# Design review: a minibinder against a Guyparkeria YgjP-like protein

The starting design was a 66-residue minibinder with no reliably predicted position on its target, a YgjP-like metallopeptidase domain-containing protein from Guyparkeria. All structures and effects on binding described here were computed, not measured.

Target sequence: MKRLLPNRSAKTLVSHLDHPLGEIRVQRKAIRHLYLRLDPGDGALRVNAPRRTSDRAIRAFVTARADWIDRQRHRLAQRPPMVTGDRLPDQLHLLGEAHALIHEATDGTRGGTVTRGDGTIRIRCAYTDKARDLLRRDCRRRLQTLLDTRVPQWADHMGLPRPETRIRRMRSRWGTCNIGACRIWLNLELVRMPVGAIDLVIVHELAHLIERGHNRRFYAVMDRAYPDWRHWEASLSEYGIIGL

Starting design: MKLELEDVSSLEELEKYFEKNGIESNKTDKGDNTYEYMLFDKKTEEEYARIFIFMLDGFLILVVIP

Modelled complex:
Amino acid sequence: MKRLLPNRSAKTLVSHLDHPLGEIRVQRKAIRHLYLRLDPGDGALRVNAPRRTSDRAIRAFVTARADWIDRQRHRLAQRPPMVTGDRLPDQLHLLGEAHALIHEATDGTRGGTVTRGDGTIRIRCAYTDKARDLLRRDCRRRLQTLLDTRVPQWADHMGLPRPETRIRRMRSRWGTCNIGACRIWLNLELVRMPVGAIDLVIVHELAHLIERGHNRRFYAVMDRAYPDWRHWEASLSEYGIIGL
Amino acid sequence: MKLELEDVSSLEELEKYFEKNGIESNKTDKGDNTYEYMLFDKKTEEEYARIFIFMLDGFLILVVIP
Repeated sequence: MKRLLPNRSAKTLVSHLDHPLGEIRVQRKAIRHLYLRLDPGDGALRVNAPRRTSDRAIRAFVTARADWIDRQRHRLAQRPPMVTGDRLPDQLHLLGEAHALIHEATDGTRGGTVTRGDGTIRIRCAYTDKARDLLRRDCRRRLQTLLDTRVPQWADHMGLPRPETRIRRMRSRWGTCNIGACRIWLNLELVRMPVGAIDLVIVHELAHLIERGHNRRFYAVMDRAYPDWRHWEASLSEYGIIGL
Repeated sequence: MKLELEDVSSLEELEKYFEKNGIESNKTDKGDNTYEYMLFDKKTEEEYARIFIFMLDGFLILVVIP
């Protein structure tokens, strides 16, 4: 039976190449394909390449992706800072209406409740991290209940198959659509918006089942399905993603 | 979560990698042989990364860490 030879020190060779888009840090490894990454902090170009890949080939590869690299660098520069806080905010909007947010600390380490009444959300639990988790779960339940009714209604109205719907915490989008899977993903933080603005996001993601891009045909779909949609567009900007 | 994708050479292998490592993903076809995966931690349901795939002369993987 043929014995596998031990891998003799396939050393990673590091070099740097000049390029109009910036210096390229190259690691040549025992790999089969070119692998380009942007450094998440500063957008610096990092390439892992097969050992026999020439400098010319690497430069050409990066040049062919110049527009894409520029777009990704702009996205990195414009991503919202991670919102991290040791405290809950004093107020939270639910479905477009302001609520006072009150954490009533208890002496127990288990359990906790979230109640809503008279313009107030009361969270009773031991400490702030738990309060945040309880708030997120309550918000998720409320949004899910709304979506369970409204997403199928909008899909039927638009003559579309009813999609699978998922709620997730997203950093820079209100929603996204997987056309092939007939699935939409909606940001948990939509629960803060008036229902009309939530509907705008639902219709927007459903419209991608008809038209992939944001072109004239896409906006015609929007206009037909939800004529008042532009009125609600300001709410997307007004509310912003806060890292709930 | 650390992504180790150097040996992935197809969308099928990428998606198997996600499943094996407890990563939930949402794939978007961006056109022009480009795909975007938004990655979520299955336990926390938080977005933690995005991957763009260009299908050119093999497999290209880019990681944008939000």

Each round made replacements in the reference, the best binder up to that point. Residues belong to the binder unless identified as the target's.

## Across the binder's strands

Round 1 changed glutamate 45 to glutamine in the third strand, whose contacts were still undefined. The replacement left the predicted stability of the complex about the same. Removing this charge did not settle the binder's position.

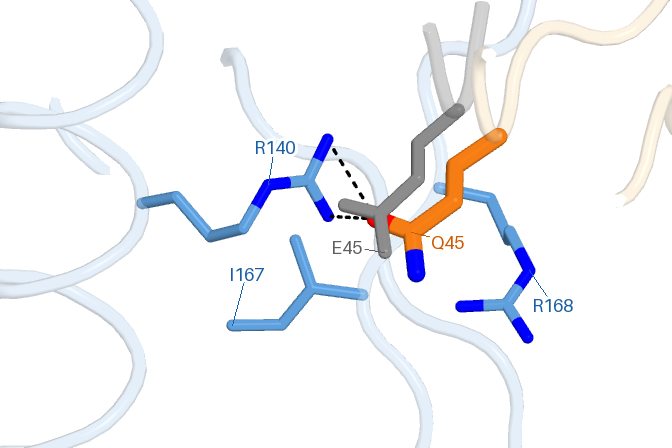
Glutamate 45 to glutamine, with the old side chain gray, the new one orange, and target Arg140, Ile167 and Arg168 blue. These views use one predicted model apiece and draw its polar contacts as dashes; a bond that most other predictions lack is treated as absent in the text.

Round 2 changed asparagine 26 to tryptophan in the first strand. This had essentially no effect on predicted binding. Despite the large aromatic surface, the placement stayed uncertain.

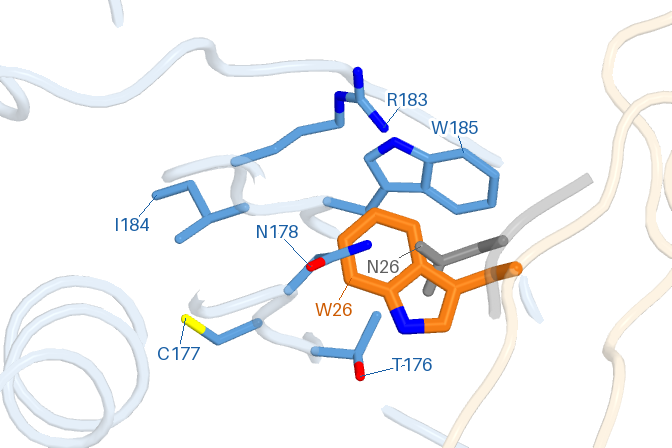
Asparagine 26 to tryptophan, with target Thr176, Asn178 and Trp185.

Round 3 combined threonine 28 to serine in the first strand, glutamate 36 to phenylalanine and phenylalanine 40 to glutamate in the second, and isoleucine 61 to valine in the fourth. This variant was predicted to bind worse. With no dependable pose, the loss could not be traced to any one replacement.

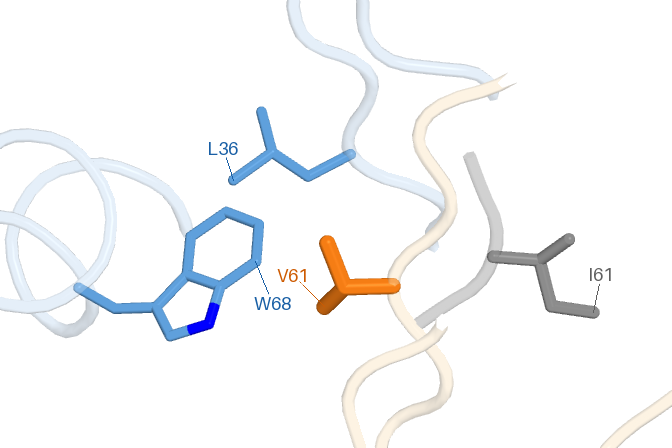
Isoleucine 61 to valine, with target Leu36 and Trp68 and the old binder overlaid on the new pose.

Round 4 changed arginine 50 to lysine in the third strand. Modelled binding appeared unaffected, and the starting design remained the reference. The lysine hydrogen-bonded to target Ser172 but lay near target Arg173, where repulsion may have offset any benefit.

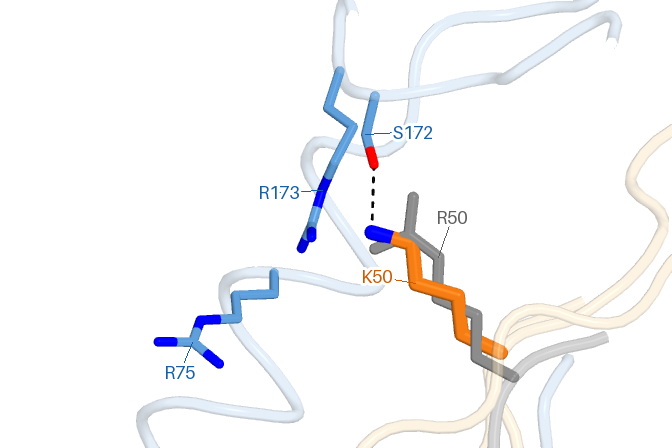
Arginine 50 to lysine, with target Arg75, Ser172 and Arg173.

## The third and fourth strands

Round 5 changed phenylalanine 54 to tyrosine, at a third-strand position with no established partners. The predicted complex was likely tighter, and this design became the reference. Tyr54 rested against Arg65 and Trp68 on a target helix. A ring with a polar tip may suit that partly charged surface, although no hydrogen bond explained the gain.

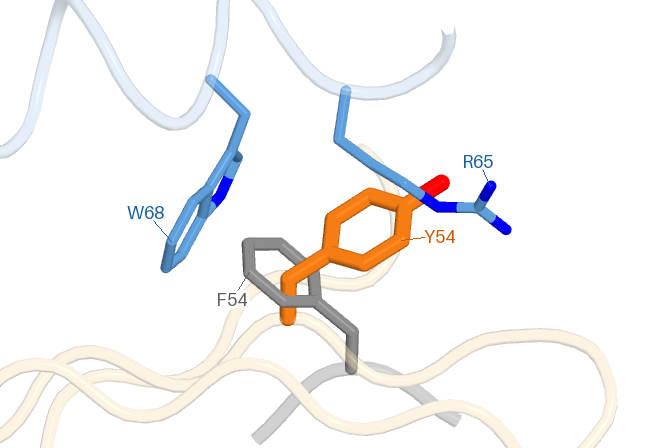
Phenylalanine 54 to tyrosine, with target Arg65 and Trp68.

Round 6 changed glutamate 47 to tyrosine. This third-strand glutamate paired backbone to backbone with target Arg169 and hydrogen-bonded to the backbone of target Arg171. The computed result was a loss in binding relative to the reference. Tyrosine lay against target Arg171 but made neither bond, suggesting that packing was a poor substitute for polar interactions here.

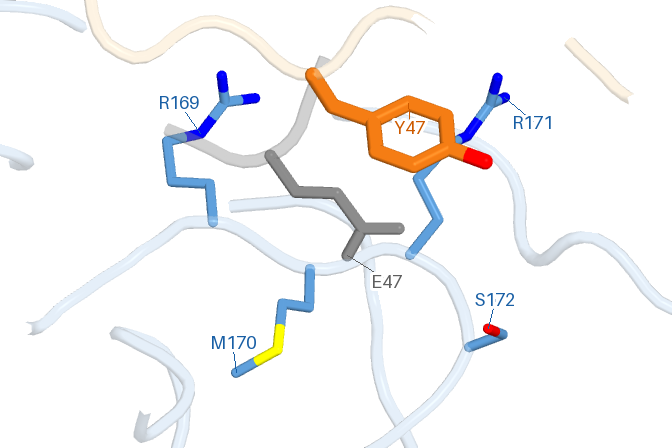
Glutamate 47 to tyrosine, with target Arg169 through Ser172.

Round 7 changed isoleucine 65 to leucine in the fourth strand, where isoleucine contacted target Arg75, Leu76 and Arg79. The replacement destabilized the modelled complex. Leucine only grazed target Arg79, and Asn26 and Met38 lost contacts elsewhere. Moving the side chain's branch point probably spoiled the fit against the helix.

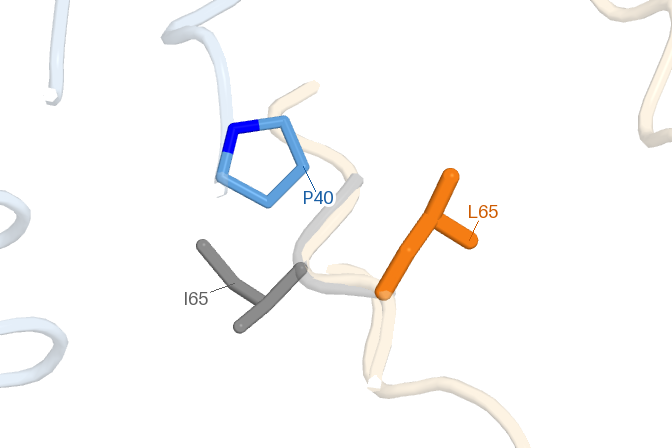
Isoleucine 65 to leucine, with target Pro40 and the old binder overlaid on the new pose.

Round 8 changed alanine 49 to histidine, at a third-strand site that just brushed target Arg171. This had no clear effect on predicted binding and was not kept. Histidine found no lasting partner, consistent with a peripheral position.

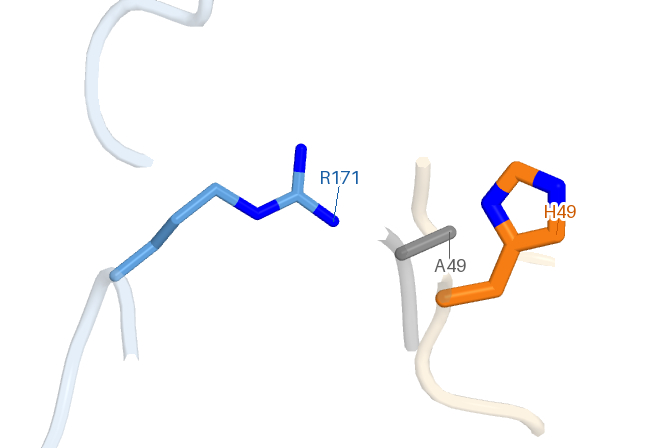
Alanine 49 to histidine, with target Arg171.

Round 9 changed phenylalanine 52 to glutamate, removing a third-strand ring that lay against target Trp68, Gln72 and Arg75. The variant was expected to bind worse. Glutamate formed a salt bridge with target Arg75, but the ring's packing vanished and Thr34 lost its hold on target Trp68. Covering this helix apparently mattered more than adding a charge pair.

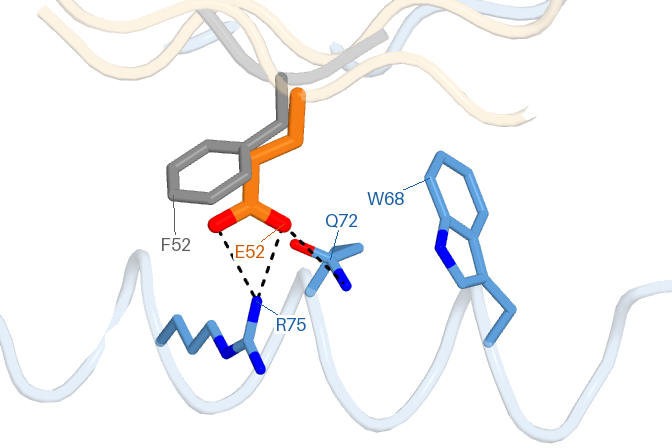
Phenylalanine 52 to glutamate, with target Trp68, Gln72 and Arg75.

## Acidic residues and the target's basic patches

Round 10 combined glutamate 6 to aspartate and aspartate 7 to methionine in a loop with glutamate 45 to arginine and glutamate 46 to tyrosine in the third strand. All four originals formed salt bridges: Glu6 with target Lys29 and Arg37, Asp7 with target Lys29, Glu45 with target Arg140 and Arg168, and Glu46 with target Arg136 and Arg169. With these replacements, predicted binding appeared diminished.

Asp6 preserved its bridges, while Met7 and Tyr46 packed against the target without theirs. Arg45 placed a positive charge beside two target arginines. Poorer charge matching was the likely cause, though no replacement was tested alone.

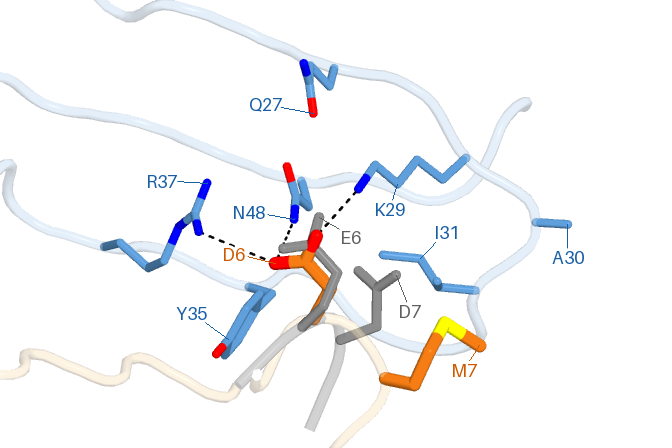
Glutamate 6 to aspartate and aspartate 7 to methionine, with target Lys29, Ile31, Arg37 and Asn48.

Round 11 changed glutamate 47 to glutamine, revisiting the residue bonded to the backbone of target Arg169 and Arg171. The modelled complex was likely looser than with the reference. Glutamine kept those bonds and added contacts with target Arg171, though Asn26, Met38 and Gly58 lost some of theirs. Since both neutral replacements fared worse, negative charge may matter beside these arginines even without a salt bridge.

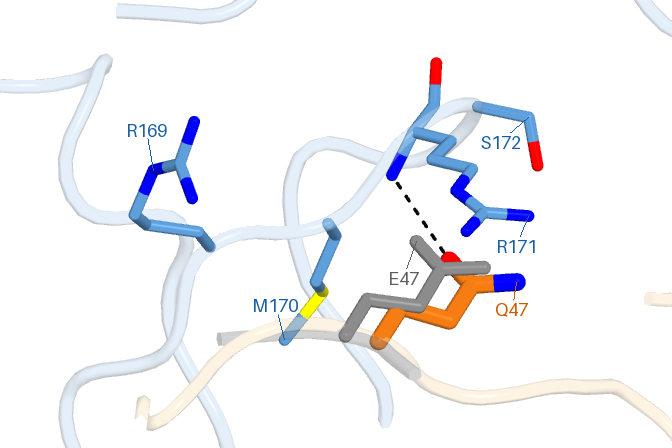
Glutamate 47 to glutamine, with target Arg169 through Ser172.

Round 12 changed glutamate 36 to aspartate in the second strand, shortening a side chain that formed a salt bridge with target Arg173. The result was a large loss in predicted binding. The binder could no longer be placed reliably. With charge conserved, shorter reach or aspartate's weaker preference for strands could have been responsible.

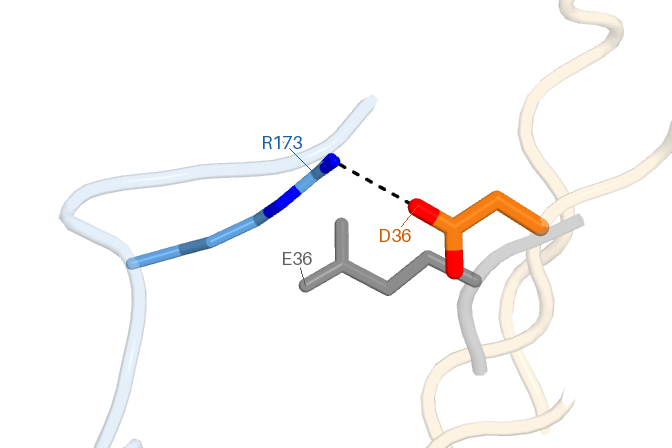
Glutamate 36 to aspartate, with target Arg173.

## The first strand

Round 13 changed asparagine 26 to tyrosine. Asparagine hydrogen-bonded to the target's Thr176, Asn178 and Cys177 backbone, and touched its Trp185. The replacement was predicted to destabilize the complex. Tyrosine retained the packing and the backbone bond but lost the other two hydrogen bonds, which suggests that a compact amide suited this pose. Tryptophan had been neutral here, but in a binder with no settled pose to disrupt.

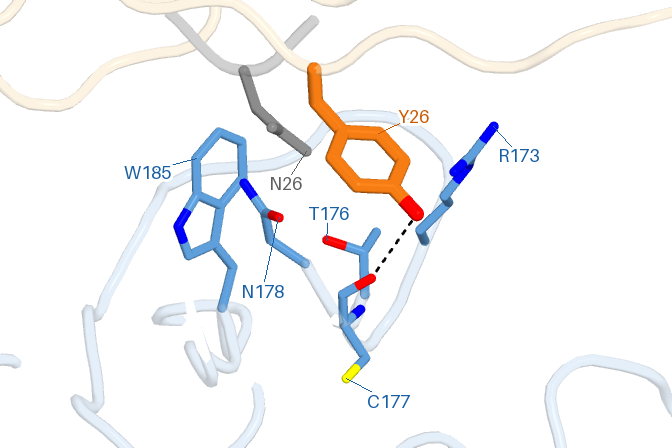
Asparagine 26 to tyrosine, with target Thr176, Cys177, Asn178 and Trp185.

Round 14 changed aspartate 29 to glutamine, where aspartate leaned on target Arg212. This weakened computed binding. Glutamine hydrogen-bonded to that arginine, but Lys30 now sat near the like-charged target Arg173, and Asn26 and Thr34 lost contacts. Those shifts, or the missing negative charge, may have outweighed the new bond.

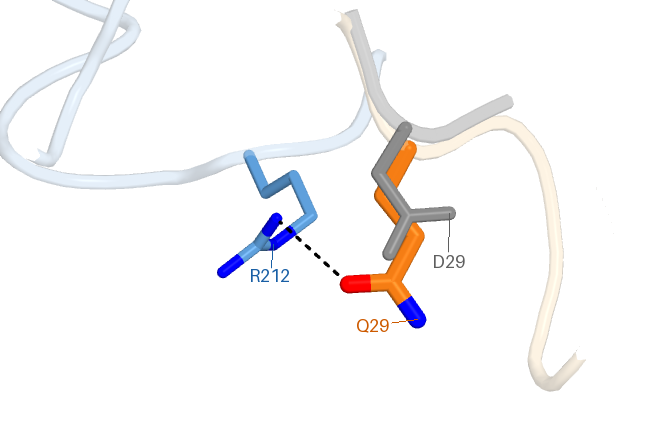
Aspartate 29 to glutamine, with target Arg212.

## Around target Leu36 and Trp68

Round 15 changed isoleucine 61 to serine in the fourth strand, where isoleucine nestled among target Leu36, Phe61, Arg65 and Trp68. The variant was predicted to bind far better and became the reference, with Tyr54 retained. Serine still touched target Leu36 and Trp68 and added a hydrogen bond to target Arg65, while Leu56 gained contacts with target Ala64 and Arg65. A small polar residue may have let the binder settle against the helix, despite some lost first-strand contacts.

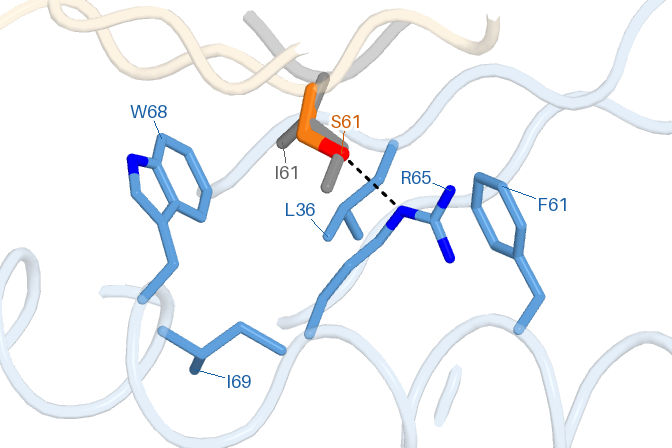
Isoleucine 61 to serine, with target Leu36, Phe61, Arg65 and Trp68.

Round 16 changed isoleucine 53 to threonine, at a third-strand position in only glancing contact with target Trp68. Modelled binding appeared unaffected, so the reference stood. Threonine's contact was equally faint, which probably explained why polarity mattered little.

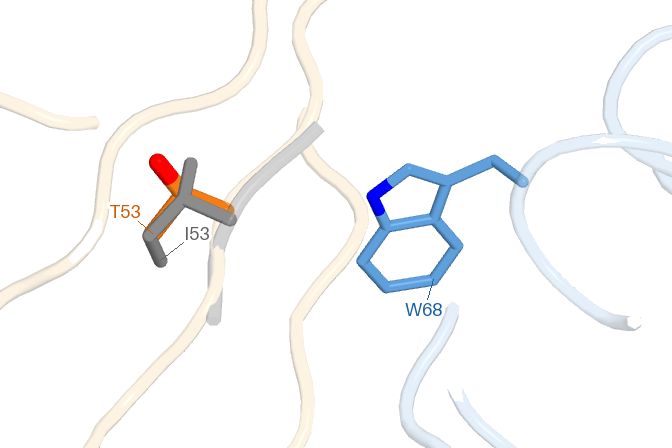
Isoleucine 53 to threonine, with target Trp68.

Round 17 combined threonine 28 to isoleucine, tyrosine 48 to phenylalanine, phenylalanine 59 to lysine and leucine 62 to tryptophan. Thr28 skimmed target Arg173 and Thr176, and the third-strand backbone at Tyr48 bonded to target Arg171. In the fourth strand, Phe59 contacted target His33, Leu34 and Phe61, while Leu62 touched target Tyr35 and Arg37 and paired with the backbone of target Leu36 and Leu38. The predicted complex was likely tighter than with the reference, and all four replacements were kept.

Ile28 and Phe48 reproduced the earlier contacts, and Lys59 touched only target Phe61. Trp62 maintained the backbone pairing and lay against target Arg37. Elsewhere, Glu24 gained packing with target Trp185, and Met38 with target Thr176. The local contacts did not explain the gain, and no single replacement could be credited.

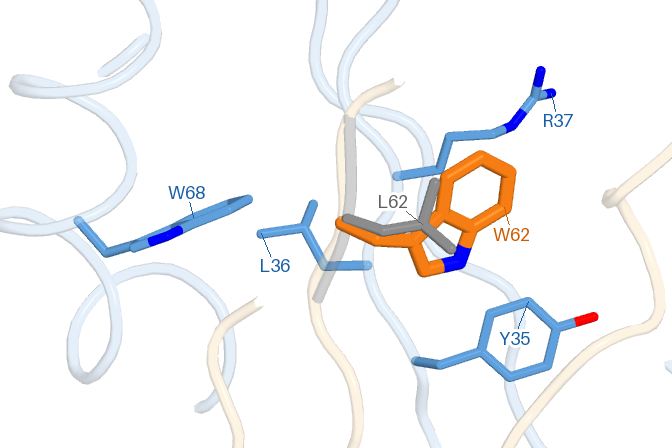
Leucine 62 to tryptophan, with target Tyr35, Leu36, Arg37 and Trp68.

## The whole interface

The best design came from round 17 and carried Ile28, Phe48, Tyr54, Lys59, Ser61 and Trp62. It had a confidently modelled interface and was predicted to bind far better than the start.

Final design: MKLELEDVSSLEELEKYFEKNGIESNKIDKGDNTYEYMLFDKKTEEEFARIFIYMLDGKLSWVVIP

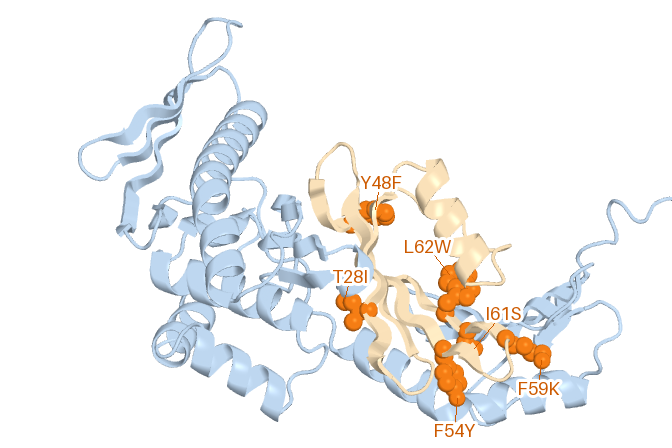
The final complex, with the target pale blue, the binder pale orange and side chains that differ from the start as orange spheres.

The predictions favored backbone pairing with two target strands: Glu45 and Glu47 with target Arg169, and Leu60 and Trp62 along target Leu36 to Leu38. Around these, they favored acidic side chains facing the target's basic patches, most clearly glutamate at 36 and 47, and probably the acids at 7, 29, 45 and 46. Asparagine suited position 26. Against the target helix bearing Trp68, they preferred phenylalanine at 52, tyrosine at 54, isoleucine at 65 and especially a small, polar serine at 61.

The replacements tried at 49 and 53 made little difference. The predictions argued against trading helix packing for a salt bridge, removing interface acids and, less certainly, facing target arginines with positive charge. Even conservative replacements, such as aspartate at 36 or leucine at 65, cost predicted binding.